Interviewer: What surface of the target does this antibody Fv cover?

Designer: It covers a largely helical face of the DNA base-flipping protein YbcN, along with neighbouring loops. Aromatic and aliphatic side chains form a hydrophobic patch, with polar and charged groups nearby. All structures and binding outcomes here are computed, not measured.

Interviewer: The target sequence is: FRMVLKPWREKRSLSQNALSHMWYSEISEYLISRGKTFATPAWVKDALKHTYLGYETKDLVDVVTGDITTIQSLRHTSDLDTGEMYVFLCKVEAWAMNIGCHLTIPQSSEFQQLRDKQEA

The starting antibody is: VH: QVQLVQSGAEVKKPGSSVKVSCKASGYTDNQFPFSWVRQAPGQGLEYLGIIIPFLGLANYNEKFKGRVTITADKSTSTAYMELSSLRSEDTAVYYCARPGGKGLEGQSPFGVWGQGTMVTVSS VL: DVVMTQSPLSLPVTLGQPASISCRSSQSLLYKNGPSPLYWFQQRPGQSPRRLIYKVSKRDSGVPDRFSGSGSGTDFTLKISRVEAEDVGVYYCMQHLHYPPTFGQGTKLEIK

This is the structural model for those sequences.
Amino acid sequence: FRMVLKPWREKRSLSQNALSHMWYSEISEYLISRGKTFATPAWVKDALKHTYLGYETKDLVDVVTGDITTIQSLRHTSDLDTGEMYVFLCKVEAWAMNIGCHLTIPQSSEFQQLRDKQEA
Amino acid sequence: QVQLVQSGAEVKKPGSSVKVSCKASGYTDNQFPFSWVRQAPGQGLEYLGIIIPFLGLANYNEKFKGRVTITADKSTSTAYMELSSLRSEDTAVYYCARPGGKGLEGQSPFGVWGQGTMVTVSS
Amino acid sequence: DVVMTQSPLSLPVTLGQPASISCRSSQSLLYKNGPSPLYWFQQRPGQSPRRLIYKVSKRDSGVPDRFSGSGSGTDFTLKISRVEAEDVGVYYCMQHLHYPPTFGQGTKLEIK
């Protein structure tokens, strides 16, 4: 049919969110190798969010009565800005190193680029 | 500001066990792991293991696996190290330590140390 | 386990003079993500260890700038540019790349 114009795009770096999920897998593999077979990537994610992000308050409304119940729910990393996410990842990396888990940091990742700017 | 305060000195007989506590205070942020290290009189430092309180995970130096148990109580911010089947060569000062330092870079291992707990094993 | 070998084991120094302590590892401590996880501790008489240097060359807060660390791979050095009386104690290097973490045997610094 017609010619398709592709907008040119620069190479995309690995996002902080994508890096976090890679790290949850690496931490899971490390912990499993140390005998912690319950430590799935999902478990690791929730444990680290509990530790470094904490909880947010949610109101649940009973659709019949209108009564409000307030509960605690883990914050989502999707709610973090770039700087907040950077701080979270720094805490995760430091934590992992302290227990002997050496996480992979791709040189082209957004995290590494942000860290390079902080140190420049 | 941040402190690790350990339980007092103990004198034990061979074959018994000892449990040393380490209470953290002054931490306003997330709980980092507790590490345990010992130092025999006139000798160097020897790593025993680590506990990650929020995961309930302990990781040991294989030299001591089977005799050492490291636990934590999150509600009191206290870690415990128990060494069983004590021998005279277990006589040492036992230290707890945590990551520490300023900023995110300063969360490196062994940044904050307890005062030490002397454990003497003698018949 | 990685063996950390310190030299010298005893280091008498005149006040105001420099001191240098060597630390060698039996395996490479090259680290894929940055500086080697190589640390220096000071233990003053009757006290707990105190971390002086983290990640080869970075000084902890409150550590005087007369202390400096350097090195790469298997060879690392702690230097004190001008020794003061308060520097008396035993100095340990430690690696945290290979499990378990291991310490050097210590270098006792004394004023002669």

How are residues identified?

Designer: Binder residues carry HC for the heavy chain or LC for the light chain, and all others belong to the target. Numbering is sequential along each chain.

Interviewer: What does HC p.Phe54Leu do in CDR-H2?

Designer: Predicted binding is about the same. The phenylalanine rests against target Ala47, whereas the smaller leucine meets His50 and Thr51. That looks like an even trade, and the starting design stays.

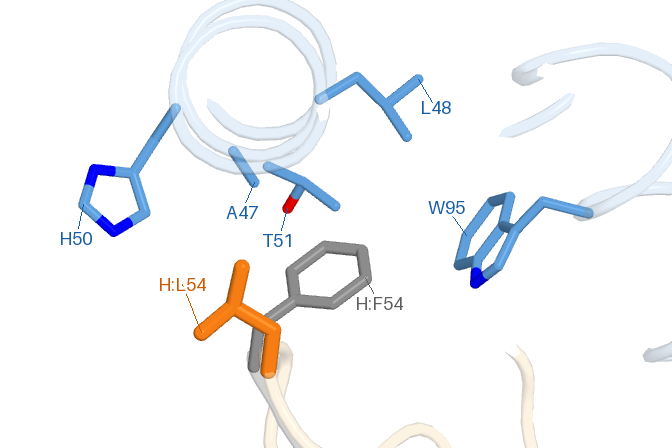
HC p.Phe54Leu near target Ala47, His50 and Thr51, with the old side chain gray, the new one orange and target residues blue. Only one of the repeated predictions is pictured each time, with dashes for its possible hydrogen bonds; the text follows the consensus of the predictions, so the two can differ.

Interviewer: And HC p.Glu105His in CDR-H3?

Designer: Expected affinity hardly changes. Glutamate has no steady partner, while histidine hydrogen-bonds to target Tyr86 and lies against it and Arg115. However, HC Phe32 leaves Tyr52 and HC Phe54 leaves Ala47, perhaps cancelling the benefit. The glutamate stays.

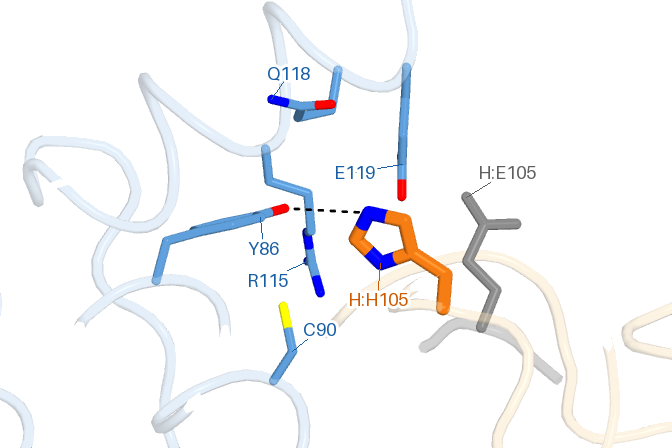
HC p.Glu105His with target Tyr86, Arg115 and Glu119.

Interviewer: What about HC p.Pro33Phe in CDR-H1?

Designer: The prediction is essentially unchanged. Proline only grazes target Asn98, and the larger ring contacts both Trp95 and Asn98. The light chain gains contacts too, but HC Phe32 loses Tyr52 and HC Leu104 loses Cys90. Contact seems merely redistributed, and proline remains.

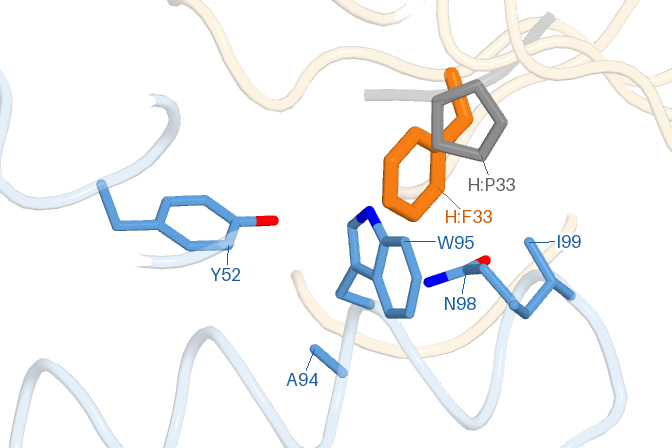
HC p.Pro33Phe with target Trp95, Asn98 and Ile99.

Interviewer: How does HC p.Leu57Asp in CDR-H2 fare?

Designer: It is expected to enhance affinity. Leucine lies against target Leu31 and Lys36. Aspartate gives up Leu31 but stays against Lys36 and forms a salt bridge with it, so matching the lysine's charge probably outweighs the lost hydrophobic contact. This becomes the best design so far.

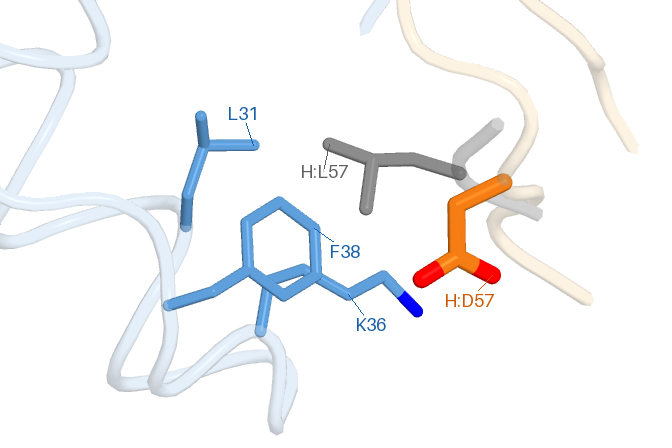
HC p.Leu57Asp with target Leu31, Lys36 and Phe38.

Interviewer: What does HC p.Phe54Leu do on that background?

Designer: Here it is a predicted gain, and it is carried forward. Phenylalanine touches target Ala47 and His50, while leucine settles against Trp43, Thr51 and Trp95, a good setting for a branched hydrophobic group. HC Asp29 also gains a hydrogen bond to Tyr52, and HC Phe32 meets Ala94, although HC Asn59 loses hydrogen bonds. The mutation's value evidently depends on nearby HC Asp57, which may alter how the loop sits.

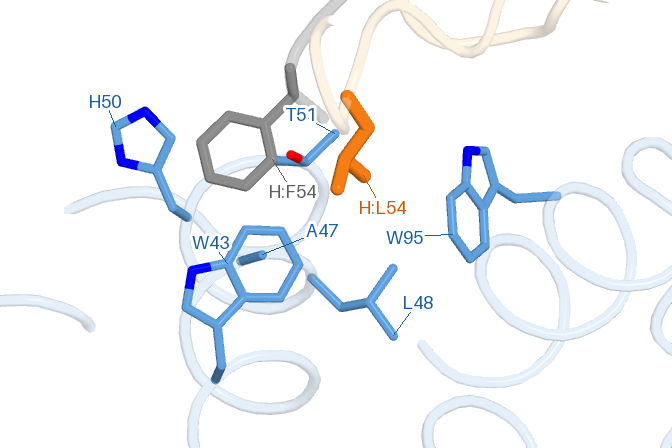
HC p.Phe54Leu with target Trp43, Thr51 and Trp95.

Interviewer: What happens with LC p.His96Asn in CDR-L3?

Designer: Predicted binding is weaker, so histidine stays. Both residues make a backbone hydrogen bond to target His102, so the local contact does not explain it. Farther away, HC Asp29 loses Tyr52 and HC Phe32 loses Ala94, suggesting a shift across the interface.

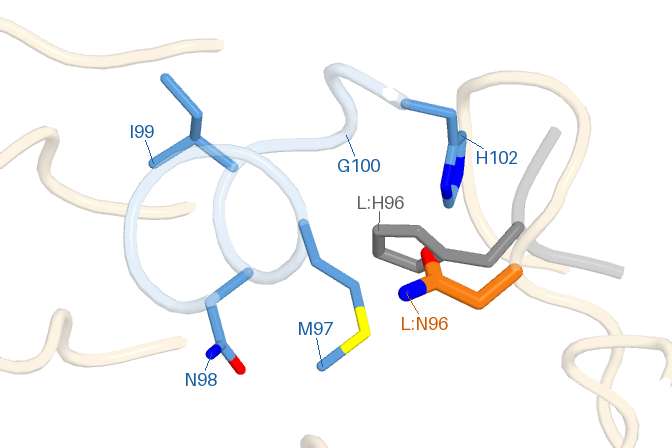
LC p.His96Asn with target Met97, Asn98 and His102.

Interviewer: And HC p.Gln107Thr in CDR-H3?

Designer: That is expected to reduce affinity. Threonine preserves the backbone hydrogen bond to target Asn98 and adds contact with Ala94, but HC Asp29 parts from Tyr52 and HC Phe32 from Trp95. Branching close to the backbone may disturb the fit. Glutamine is retained.

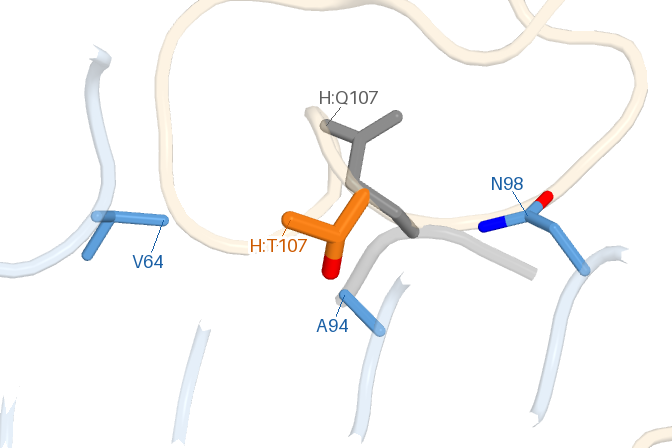
HC p.Gln107Thr with target Val64, Ala94 and Asn98.

Interviewer: What about HC p.Asp29Glu + HC p.Pro109Ile, in CDR-H1 and CDR-H3?

Designer: The pair gives a predicted loss and is dropped. Aspartate's hold on target Tyr52 disappears, with glutamate finding no stable partner. Isoleucine replaces proline's packing against Met97 and Asn98 with a backbone hydrogen bond to Asn98, and HC Phe32 leaves Ala94 and Trp95. This design alone cannot assign the loss to either mutation.

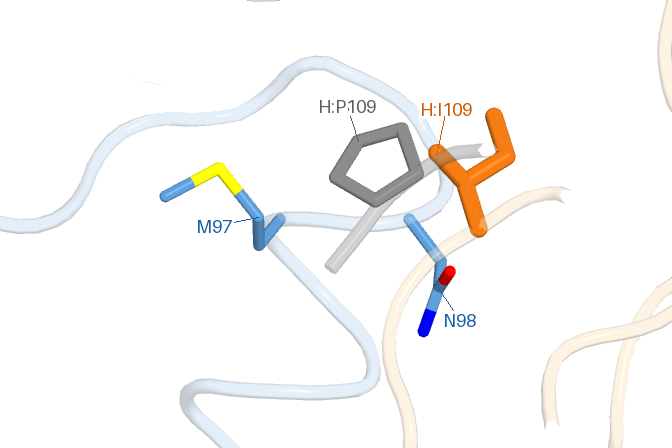
HC p.Pro109Ile with target Met97 and Asn98.

Interviewer: How does HC p.Leu54Asp compare with the best design so far?

Designer: Its predicted binding is weaker. Aspartate hydrogen-bonds to target Thr51 but surrenders leucine's packing against Trp43, Thr51 and Trp95. Placing a charge among hydrophobic groups costs hydration, which that bond probably cannot repay. Leucine stays.

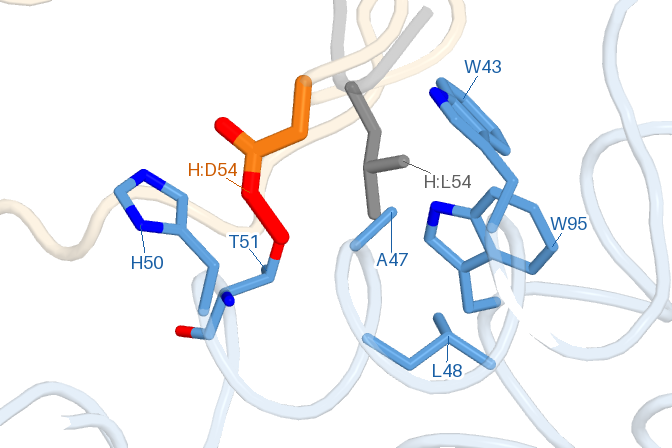
HC p.Leu54Asp with target Trp43, Thr51 and Trp95.

Interviewer: And HC p.Pro109Leu by itself?

Designer: It brings a large predicted loss, so proline remains. Leucine still touches target Asn98 but not Met97, while HC Asp29 loses Tyr52 and HC Phe32 loses Ala94. Proline's compact ring restrains the backbone and may set a loop shape that neither leucine nor isoleucine preserves.

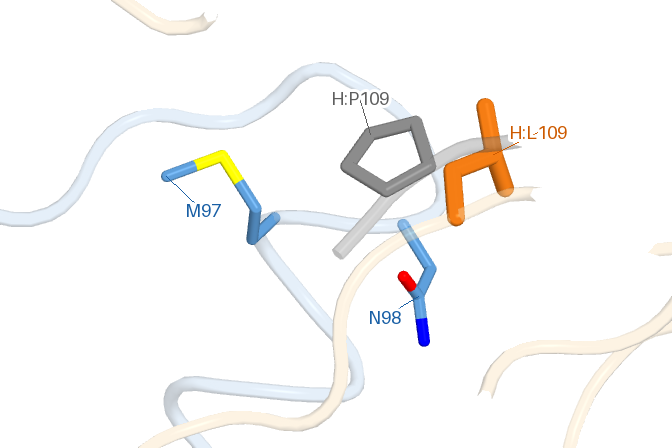
HC p.Pro109Leu with target Met97 and Asn98.

Interviewer: What comes of HC p.Leu104Phe + LC p.Asn33Ser, in CDR-H3 and CDR-L1?

Designer: Predicted binding is stronger, making this the best design so far. Leucine touches target Cys90, and the broader phenylalanine reaches Lys91 as well. Asparagine lies against Thr104, while the shorter serine also contacts Ile105 and hydrogen-bonds to its backbone. LC Tyr31 gains packing against Leu103. Either mutation, or both, could be responsible.

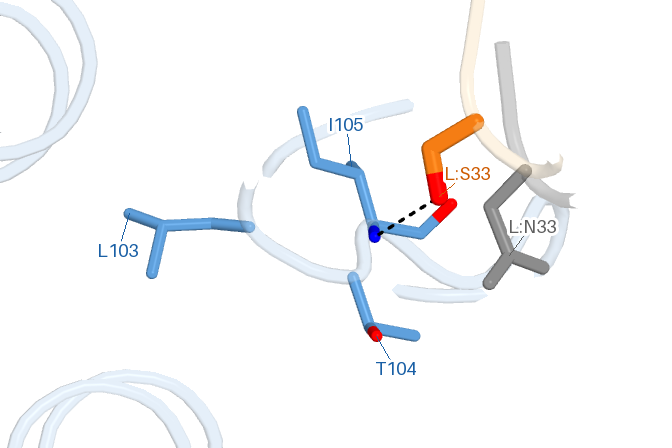
LC p.Asn33Ser with target Leu103, Thr104 and Ile105.

Interviewer: What does HC p.Phe104Ile do from there?

Designer: Expected affinity stays level. Isoleucine covers target Cys90 and Lys91 just as phenylalanine does, so an aromatic ring seems unnecessary. Phenylalanine is kept.

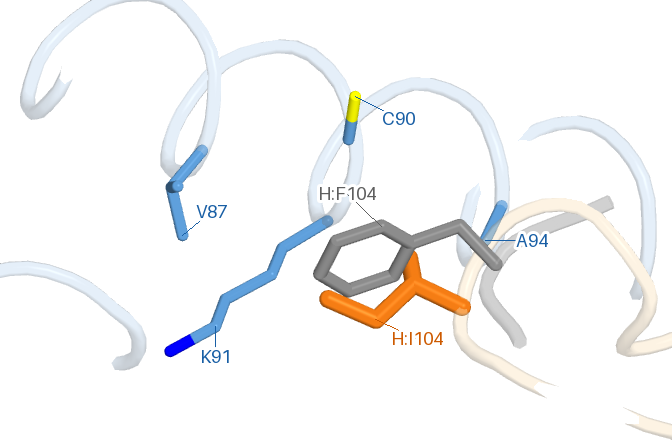
HC p.Phe104Ile with target Val87, Cys90 and Lys91.

Interviewer: And HC p.Asn59Asp in CDR-H2?

Designer: There is no clear predicted change. Asparagine rests against target Arg34 and hydrogen-bonds to Lys36. Aspartate forms a salt bridge with Arg34 but drops the Lys36 bond, apparently exchanging polar interactions of similar worth. Asparagine stays.

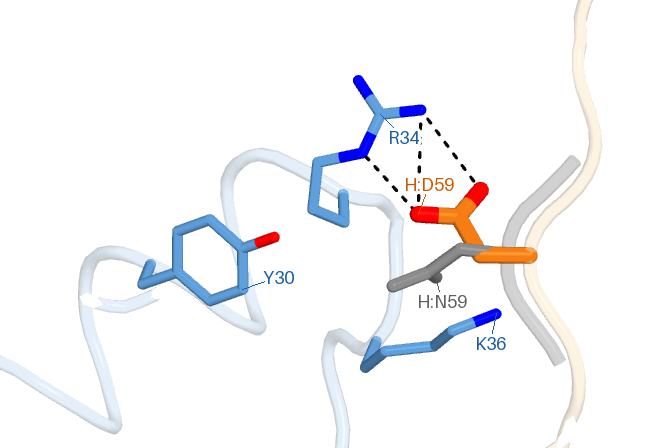
HC p.Asn59Asp with target Tyr30, Arg34 and Lys36.

Interviewer: How does HC p.Asp29Glu fare alone?

Designer: Predicted binding is comparable, and aspartate remains. Both acids lie against target Tyr52 and hydrogen-bond to it. This points toward HC p.Pro109Ile as the trouble in the earlier pair, though the background now differs.

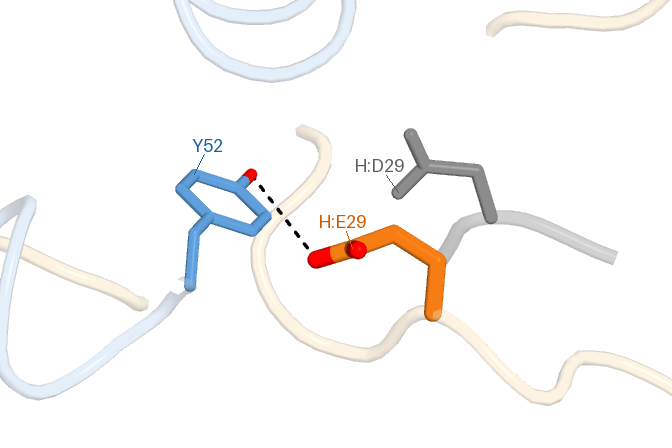
HC p.Asp29Glu with target Tyr52.

Interviewer: What about HC p.Gln107Asn?

Designer: It is predicted to be neutral, so glutamine stays. Like threonine, asparagine keeps the backbone bond to target Asn98 and adds contact with Ala94, but here the CDR-H1 contacts survive. That fits the idea that threonine's shape matters more than its shorter reach.

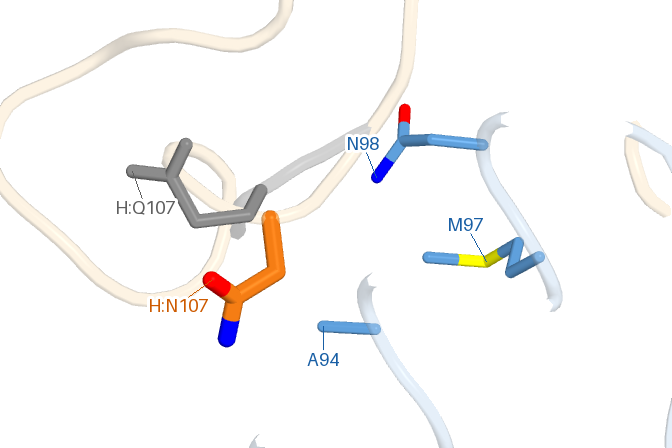
HC p.Gln107Asn with target Ala94, Met97 and Asn98.

Interviewer: And HC p.Pro33Asp?

Designer: It is expected to reduce affinity and is not kept. Proline now nestles against target Asn98 and Ile99, whereas aspartate hydrogen-bonds to Trp95. HC Leu54 gains packing, but HC Asp29 loses Tyr52 and HC Gln31 loses its backbone bond to Trp95. Since phenylalanine is tolerated in the starting design, this position seems to prefer nonpolar groups.

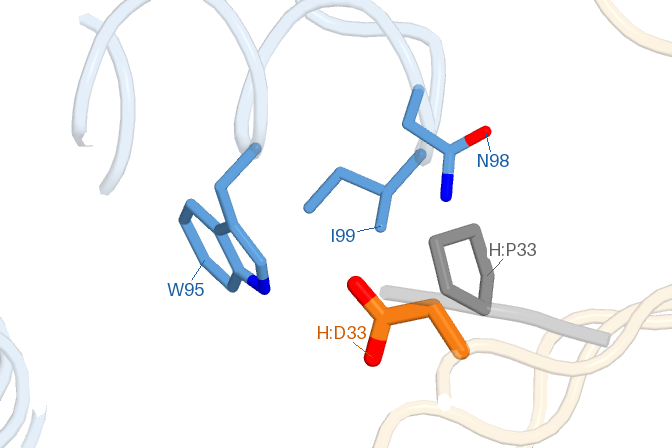
HC p.Pro33Asp with target Trp95, Asn98 and Ile99.

Interviewer: Which design is best overall?

Designer: The one with HC p.Phe54Leu + HC p.Leu57Asp + HC p.Leu104Phe + LC p.Asn33Ser. Its predicted binding is far stronger than the starting antibody's, and its interface is modelled with confidence.

Its sequence is: VH: QVQLVQSGAEVKKPGSSVKVSCKASGYTDNQFPFSWVRQAPGQGLEYLGIIIPLLGDANYNEKFKGRVTITADKSTSTAYMELSSLRSEDTAVYYCARPGGKGFEGQSPFGVWGQGTMVTVSS VL: DVVMTQSPLSLPVTLGQPASISCRSSQSLLYKSGPSPLYWFQQRPGQSPRRLIYKVSKRDSGVPDRFSGSGSGTDFTLKISRVEAEDVGVYYCMQHLHYPPTFGQGTKLEIK

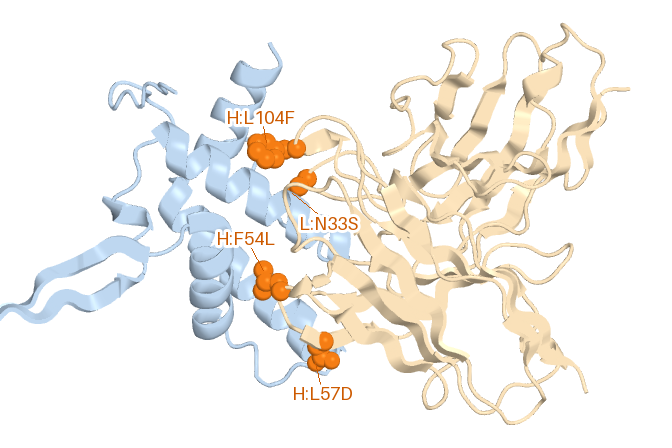
The whole final complex, with the target pale blue, the binder pale orange and the mutated side chains as orange spheres.

Interviewer: What does this target want from a binder?

Designer: The predictions favor nonpolar side chains around target Trp95 and Ile99, supplied by HC Phe32, HC Pro33, HC Ile52 and HC Leu54. Beside that patch, they favor HC Asp57 paired with Lys36, and either acid at HC position 29 can hold Tyr52. A bulky hydrophobic group at HC position 104 over Cys90 and Lys91, together with the small, polar LC Ser33 at the Ile105 backbone, is also favored.

They support keeping HC Pro109 against Met97, LC His96 by His102, and an amide side chain at HC position 107. They disfavor aspartate at HC positions 33 and 54, threonine at HC position 107, and especially leucine at HC position 109. Every predicted loss here also breaks the hydrogen bond from HC position 29 to target Tyr52, so a new local contact needs weighing against what it disturbs elsewhere.